# Fitting a minibinder to a Burkholderiaceae lipoprotein

The site on this Burkholderiaceae lipoprotein posed a mixed chemical problem. Two adjacent phenylalanines and several aliphatic side chains offered a greasy surface, but acidic and basic residues lay among them, along with backbone groups available for hydrogen bonding. A binder had to cover the nonpolar parts without leaving polar groups stranded.

Target sequence: MRWRSSGFIVLGCVLLLPGCGATERAAAVPYAITVDVAPDVNLDVNRKPAPIVLKVFQLRAASTFDGADFFSLQDKPGNVLGADLLGTDRMILRPGESRTLHYSGNVEAGAIGVVAEYRMLEKNRWRLTVPLPRAKPLNLYKFWQTSPGELKLSIAVRNGGLALNDARGRP

Starting minibinder, 74 residues: DERLFNYLYFEMRYAYLDLRERLRARGASDEELDEADREFRERKEAFEALRGIGSSRLYRAFARRFYRWLERLA

Predicted starting complex, target first:
Amino acid sequence: MRWRSSGFIVLGCVLLLPGCGATERAAAVPYAITVDVAPDVNLDVNRKPAPIVLKVFQLRAASTFDGADFFSLQDKPGNVLGADLLGTDRMILRPGESRTLHYSGNVEAGAIGVVAEYRMLEKNRWRLTVPLPRAKPLNLYKFWQTSPGELKLSIAVRNGGLALNDARGRP
Amino acid sequence: DERLFNYLYFEMRYAYLDLRERLRARGASDEELDEADREFRERKEAFEALRGIGSSRLYRAFARRFYRWLERLA
Repeated sequence: MRWRSSGFIVLGCVLLLPGCGATERAAAVPYAITVDVAPDVNLDVNRKPAPIVLKVFQLRAASTFDGADFFSLQDKPGNVLGADLLGTDRMILRPGESRTLHYSGNVEAGAIGVVAEYRMLEKNRWRLTVPLPRAKPLNLYKFWQTSPGELKLSIAVRNGGLALNDARGRP
Repeated sequence: DERLFNYLYFEMRYAYLDLRERLRARGASDEELDEADREFRERKEAFEALRGIGSSRLYRAFARRFYRWLERLA
């Protein structure tokens, strides 16, 4: 009567932890990104404002994204980012537009990467990285008391490049 | 040559995006737009492959062929 007790003990431990899955869901915090596009953004050849493509990357860590070449991020970001890439989102924004993007969150996410496809890459900061708070339930509750539903971020897309707006909404 | 590459890359990309919007507004089907997207992506990747190794003459020749393709779509 040798049941390979080691296997059953391990399985039994898993069964003795009712509700363990619930704590993992509580660690994921949704976040919203408000993107404010300057009315004079992305001038075309006639010096008229033009639409701009924005890409949002959900990242496990920012270091590889921060070092990546613009073109390597365009078609096959997974090749350069590997396991750091958790998701992408792409949009076209018009001059003067303000748009809010909502994300359900990911417990593995440590940063958000933002890329704007400026016509003049050399004259504009086309990449921005925003670190995310660690997905620890206790820290989340204390840190976000004033906004328990979502973490709120504000990004400006302007001539000169991407910038993170501060809490006062300064451009 | 790098400045010309970047200039043409974004000119072609934004020209396609503008045409795509106009095609959609004229009632192009999702299948027609998906095919156009596929054709654009192929051209975009081909131009990207020239980065750092092409010449200004080659970049301009590529762009002329690209704009002829856009005219056929329009």

All structures and binding outcomes here were predicted by computation rather than measured. Each trial mutated the running best, initially the starting design.

## Trial 1: N6->S

Basically, N6->S pushed predicted binding downward. In the binder's first helix, N6 had only grazed target F71, R119 and E122, yet the serine variant could not be placed reliably. Such marginal contacts did not explain the loss, and the starting design stayed.

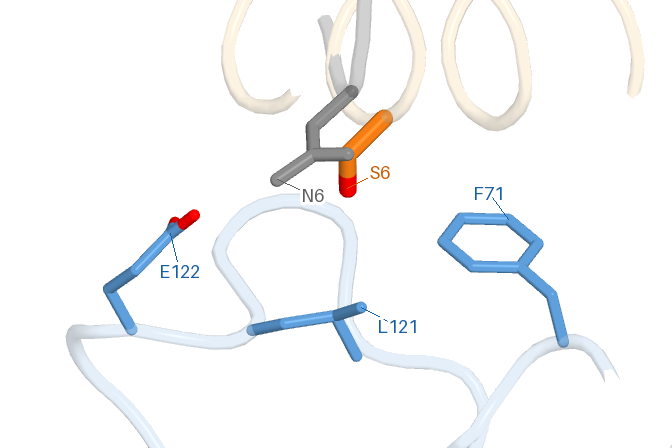
Binder N6->S near target F71, L121 and E122, with the old side chain gray, the new one orange and target residues blue. These views use one predicted model apiece and draw its polar contacts as dashes; the text follows the consensus of the predictions, so the two can differ.

## Trial 2: Y7->F, E21->D, E48->K

With Y7->F, E21->D and E48->K, the binder was predicted to bind more weakly than the running best. On its first helix, Y7 had rested against target V45 and E21 had paired with target R94. On the second, E48 had sat near the like-charged target D75. Reversing that charge looked sensible on paper, but the combination gave no dependable complex and was dropped.

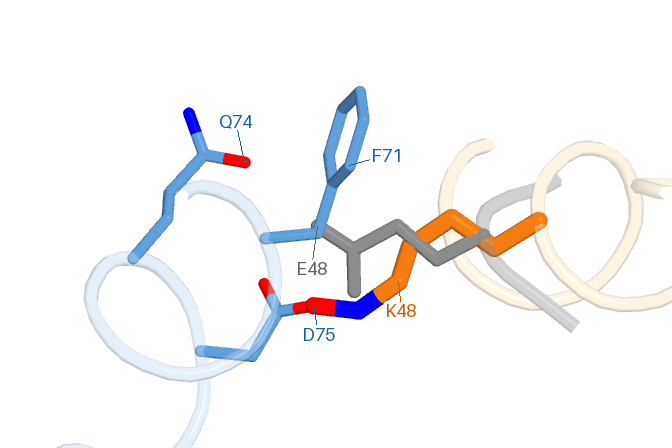
Binder E48->K beside target F71, Q74 and D75.

## Trial 3: R13->F

After R13->F, modelled binding improved. The first-helix arginine had formed a salt bridge with target E117 while lying close to the positive K55 and R90. Phenylalanine packed against target V53 instead, and binder Y9 and K44 gained hydrogen bonds to target Q74. In this background, less repulsion and new packing plausibly outweighed the lost bridge. This became the running best.

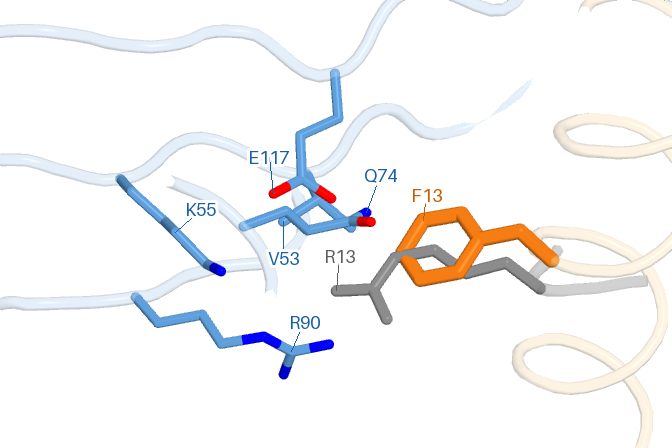
Binder R13->F among target V53, K55, Q74, R90 and E117.

## Trial 4: N6->S, F13->R, E45->R

Compared with the running best, N6->S, F13->R and E45->R produced much looser predicted binding. The reversion removed the ring that had lain on target V53, while binder N6 and second-helix E45 had made only glancing contacts, the latter with target K76. With no trustworthy pose, the loss could not be divided among the three, and the set was discarded.

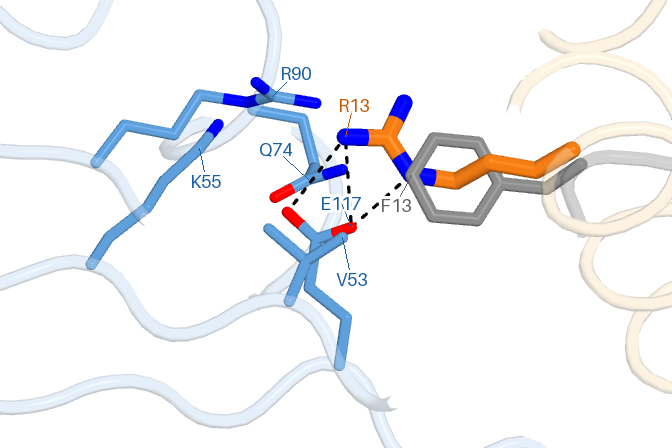
Binder F13->R among target V53, K55, Q74, R90 and E117.

## Trial 5: F10->K

F10->K pushed computed binding sharply downward. From the first helix, F10 had nestled among target F70, Y118, R119 and L121. The lysine variant found no convincing placement, probably because it brought a charge into largely nonpolar surroundings next to an arginine. Phenylalanine stayed.

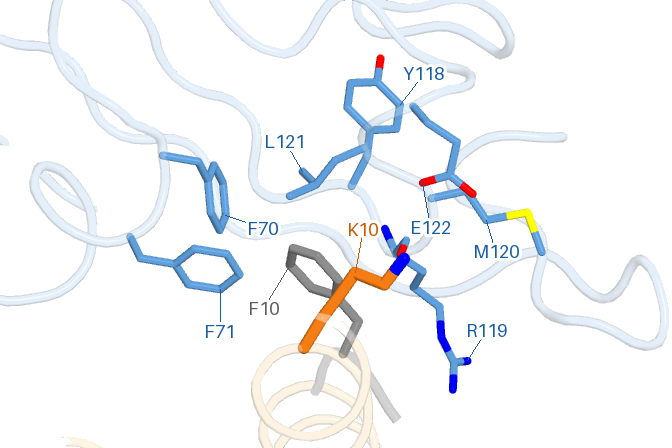
Binder F10->K with target F70, Y118, R119, L121 and their neighbours.

## Trial 6: Y14->I

The Y14->I binder was predicted to bind far more weakly than the running best. This first-helix tyrosine had packed against target I52, V53 and R119 and hydrogen-bonded to the backbone of V53 and E117. Isoleucine lacked both its reach and its polar tip, which may explain why no reliable pose emerged. It was rejected.

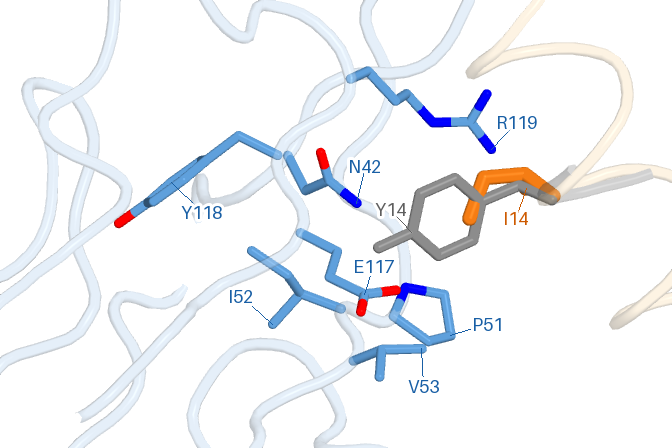
Binder Y14->I laid onto the earlier pose, near target I52, V53, E117 and R119.

## Trial 7: L17->F

After L17->F, predicted binding deteriorated greatly. In the running best, this first-helix leucine had only brushed target V53 and R90. A rigid ring may have been too bulky there, but the variant's position was too uncertain to show a clash. Leucine was retained.

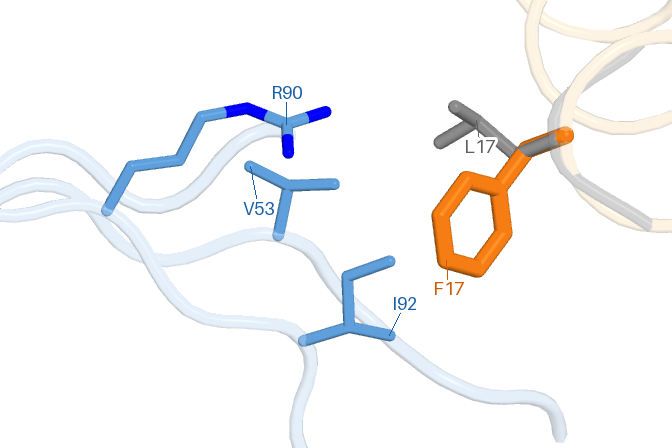
Binder L17->F laid onto the earlier pose, near target V53, R90 and I92.

## Trial 8: K44->M

Against the running best, K44->M produced much looser modelled binding. From the second helix, K44 had made a hydrogen bond to target Q74 and a salt bridge to D75. Methionine offered similar length without the charge, so leaving D75 without a partner was a plausible cost. The variant had no well-defined pose and was set aside.

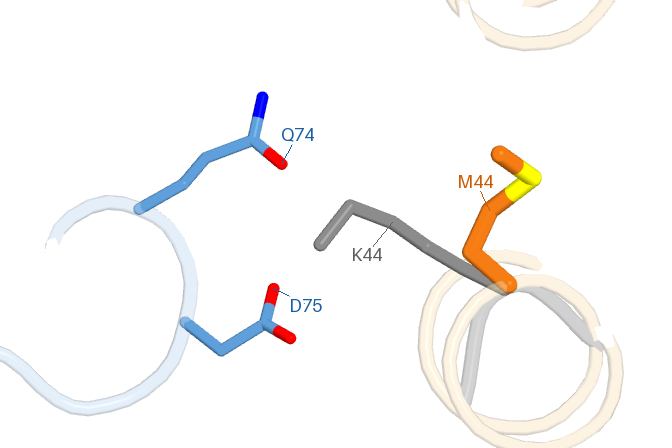
Binder K44->M laid onto the earlier pose, beside target Q74 and D75.

## Trial 9: N6->S, F10->M, F13->R

Together, N6->S, F10->M and F13->R pushed predicted binding strongly upward, and all three were carried forward. Binder M10 settled against target F70, E117, R119 and L121, while S6 remained peripheral. Binder R13 regained its bridge to target E117, along with its positive neighbours. Elsewhere, binder R3 picked up target E122, and Y7 shifted from target V45 to M120.

This sequence differed from the trial 1 variant only by F10->M, so methionine accounted for the gain between those two. Its flexible, nonpolar chain perhaps fitted the patch better than a ring. Whether S6 or R13 helped was unresolved.

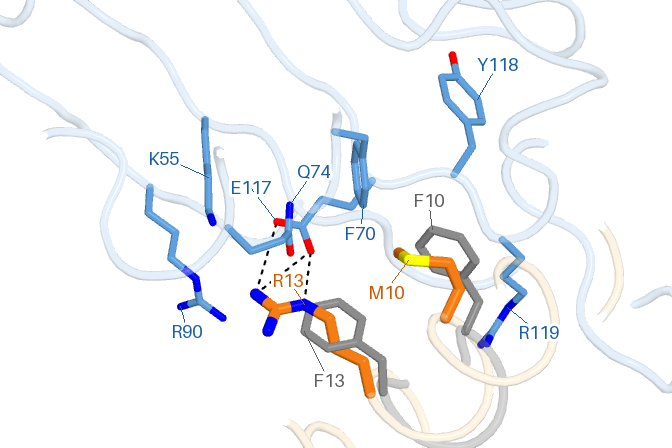
Binder F10->M and F13->R with target K55, F70, R90, E117 and R119.

## Trial 10: Y14->F

With Y14->F, the binder was expected to bind far more weakly than the running best. Only a hydroxyl was removed, yet no credible complex remained. That suggested the hydrogen bonds to the target backbone at V53 and E117 mattered beyond the ring's packing. Tyrosine stayed.

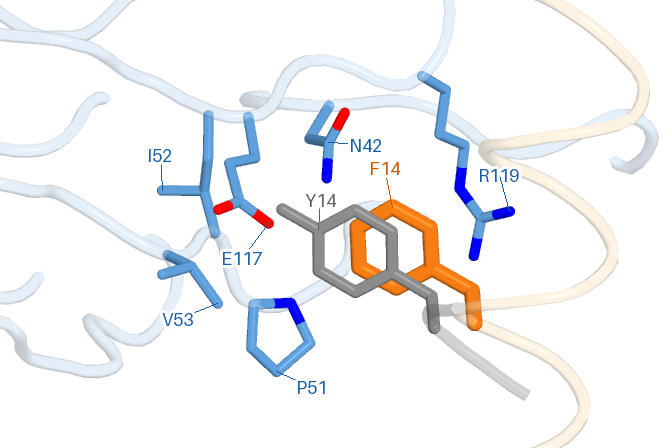
Binder Y14->F near target I52, V53, E117 and R119.

## Trial 11: R3->H, Y9->D, E48->N

After R3->H, Y9->D and E48->N, computed binding deteriorated severely. On the first helix, R3 had leaned on target E122 and Y9 on target F71, while second-helix E48 had lain near target D75. Aspartate seemed a poor partner for a phenyl ring, but neither a reliable pose nor a single mutant confirmed that. None was kept.

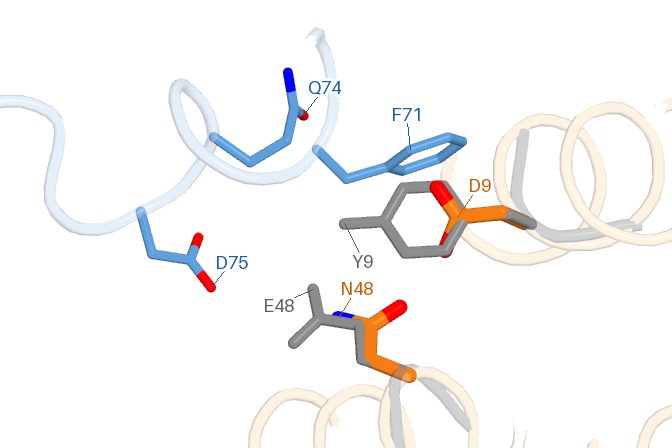
Binder Y9->D and E48->N laid onto the earlier pose, near target F71, Q74 and D75.

## Trial 12: R41->K, K44->Q, E45->R

Compared with the running best, R41->K, K44->Q and E45->R produced tighter predicted binding. All three sat on the second helix, where position 41 made no lasting target contact before or after. Binder Q44 gave up the salt bridge to target D75, but R45 took it over and also packed against that aspartate. The handover was a plausible source of the gain, though it was not isolated. This became the running best.

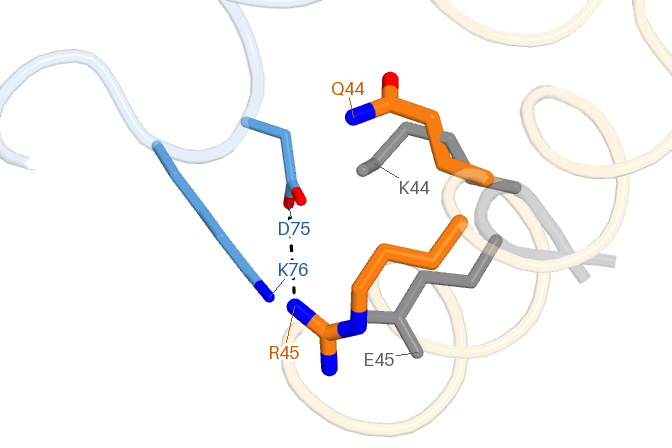
Binder E45->R and K44->Q beside target D75 and K76.

## Trial 13: Y9->I, E11->Q, R51->K

Y9->I, E11->Q and R51->K drove modelled binding steeply downward. Binder Y9 had covered target F71 and Q74, and first-helix E11 had paired with target R119. Binder R51, in a loop, had bridged to target D69 while lying against F71. Losing a ring, a charge and a flat guanidinium group offered several possible causes, and no dependable pose distinguished them. The set was dropped.

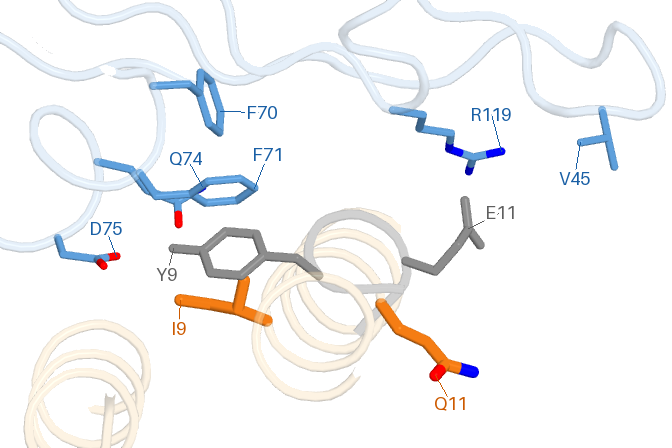
Binder Y9->I and E11->Q with target V45, F71, Q74 and R119.

## Trial 14: E2->D, E11->Q, Y14->W

The binder carrying E2->D, E11->Q and Y14->W was predicted to bind much more weakly than the running best. E2, at the start of the first helix, had no persistent target contact. Suspicion therefore fell on neutralising the partner of target R119 and on replacing the tyrosine beside target V53. The variant could not be positioned with confidence and was discarded.

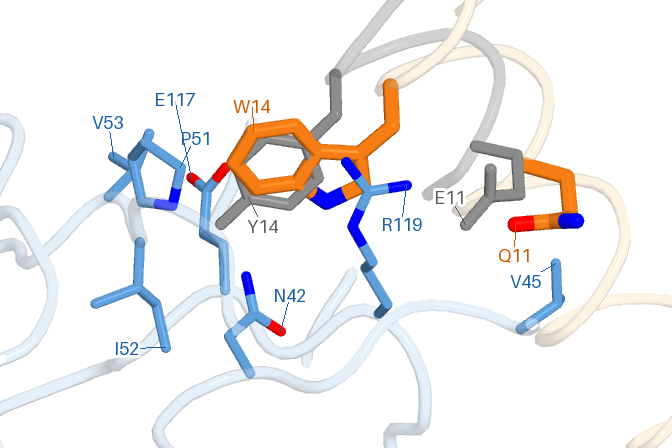
Binder Y14->W and E11->Q near target V45, I52, V53, E117 and R119.

## Trial 15: Y7->T, Y9->S, Y14->D

After Y7->T, Y9->S and Y14->D, predicted binding deteriorated drastically. Binder Y7 had covered target V45 and M120, Y9 had covered target F71 and Q74, and Y14 had reached the target backbone. Short polar side chains probably stripped too much packing surface from the first helix. No clear pose resulted, and the tyrosines stayed.

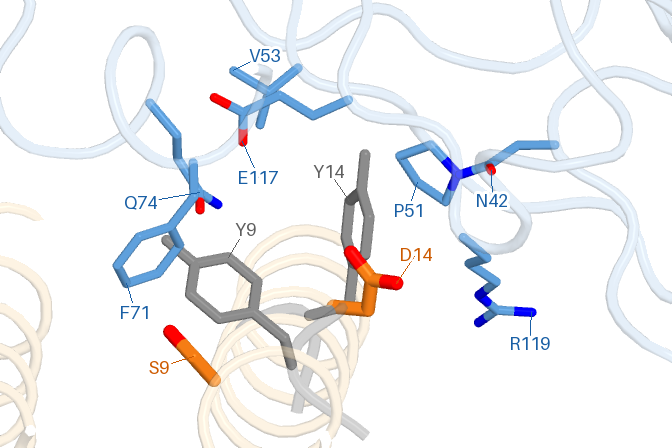
Binder Y14->D and Y9->S with target V53, F71, Q74, E117 and R119.

## Trial 16: R3->Q, Y9->S, E48->N

Relative to the running best, R3->Q, Y9->S and E48->N produced looser computed binding. Binder Q3 still touched target E122 but lacked arginine's salt bridge, and S9 kept target F71 but lost Q74. Binder N48 removed a like-charge approach to target D69, along with most of its own packing on F71. New contacts from binder S6 to F71 and from binder Q44 to Q74 apparently did not compensate, and the set was rejected.

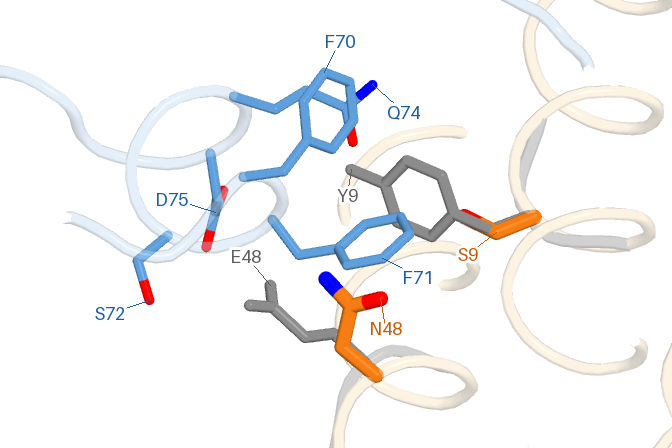
Binder Y9->S and E48->N near target F70, F71, S72, Q74 and D75.

## Trial 17: E2->D, M10->S, E11->D

Basically, E2->D, M10->S and E11->D pushed predicted binding far downward. Binder D2 made no stable contact, and D11 preserved the bridge to target R119. Binder S10 touched R119 and hydrogen-bonded to the backbone of target Y118, but lost methionine's packing on F70, E117 and L121. That made position 10 the likeliest cause, though unproven. The running best stood.

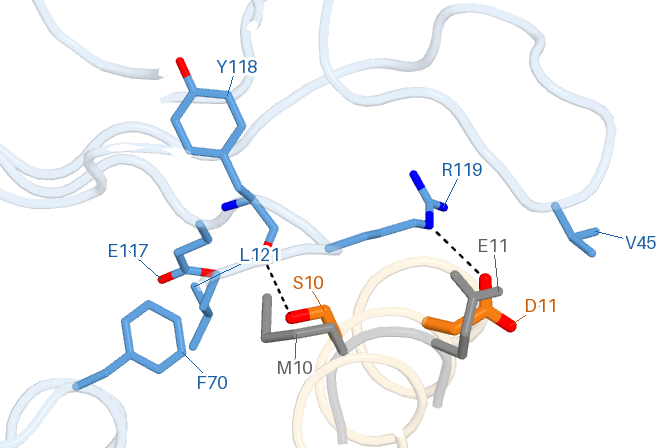
Binder M10->S and E11->D among target F70, E117, Y118, R119 and L121.

## Trial 18: Y14->W

With Y14->W alone, the binder was predicted to bind far more weakly than the running best. Tryptophan packed against target P51, I52, V53 and R119 and kept the backbone hydrogen bond to E117, but lost the one to V53. Target R119 switched its salt bridge from binder E11 to D18, and binder R3 lost its packing on target E122. The larger ring seemed to disturb the surrounding interface, and it was not kept.

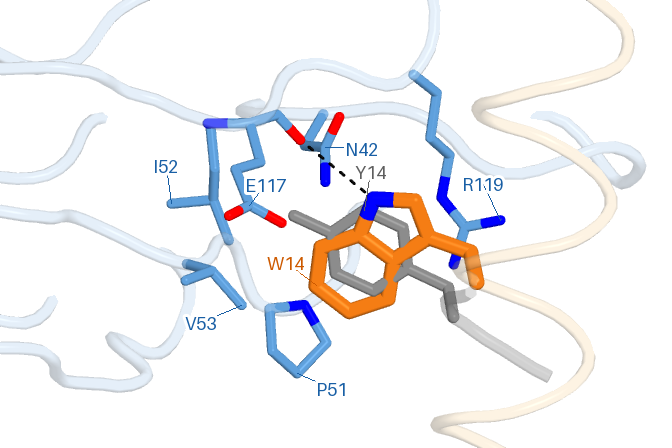
Binder Y14->W near target P51, I52, V53, E117 and R119.

## The resulting design

The overall best came from trial 12 and was predicted to bind far better than the start, with a confidently modelled interface. It carried N6->S, F10->M, R41->K, K44->Q and E45->R.

Final sequence: DERLFSYLYMEMRYAYLDLRERLRARGASDEELDEADREFKERQRAFEALRGIGSSRLYRAFARRFYRWLERLA

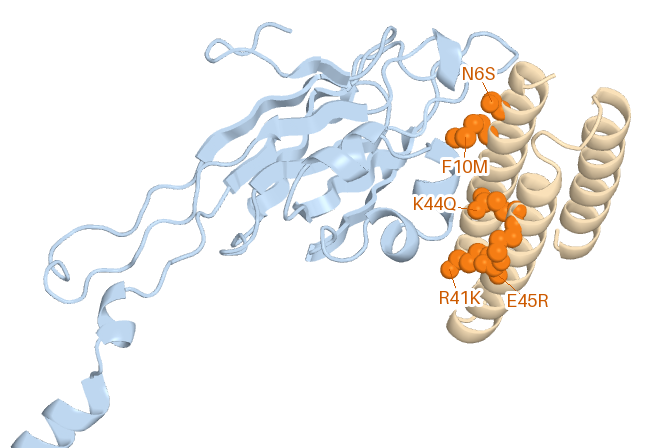
The whole final complex, with the target pale blue, the binder pale orange and side chains that differ from the start as orange spheres.

## What this target wants

The predictions favored an interface carried by the binder's first helix, especially positions 10 and 14. Position 10 did best with a flexible hydrophobe, methionine, against target F70 and L121, and designs with lysine or serine there fared much worse. Position 14 called for tyrosine, combining ring packing with hydrogen bonds to the target backbone at V53 and E117. Even phenylalanine and tryptophan were poor substitutes.

Around that core, the favored design laid F5 and Y9 on target F71, and Y7 on target V45 and M120. Binder R3, E11, R13, R45 and R51 formed salt bridges with target E122, R119, E117, D75 and D69, respectively. Most of these contacts were never tested singly, and position 13 also accepted phenylalanine in the starting background.

The predictions argued against shrinking the interface tyrosines, placing a phenyl ring at binder position 17, or leaving target D75 without a positive partner on the second helix.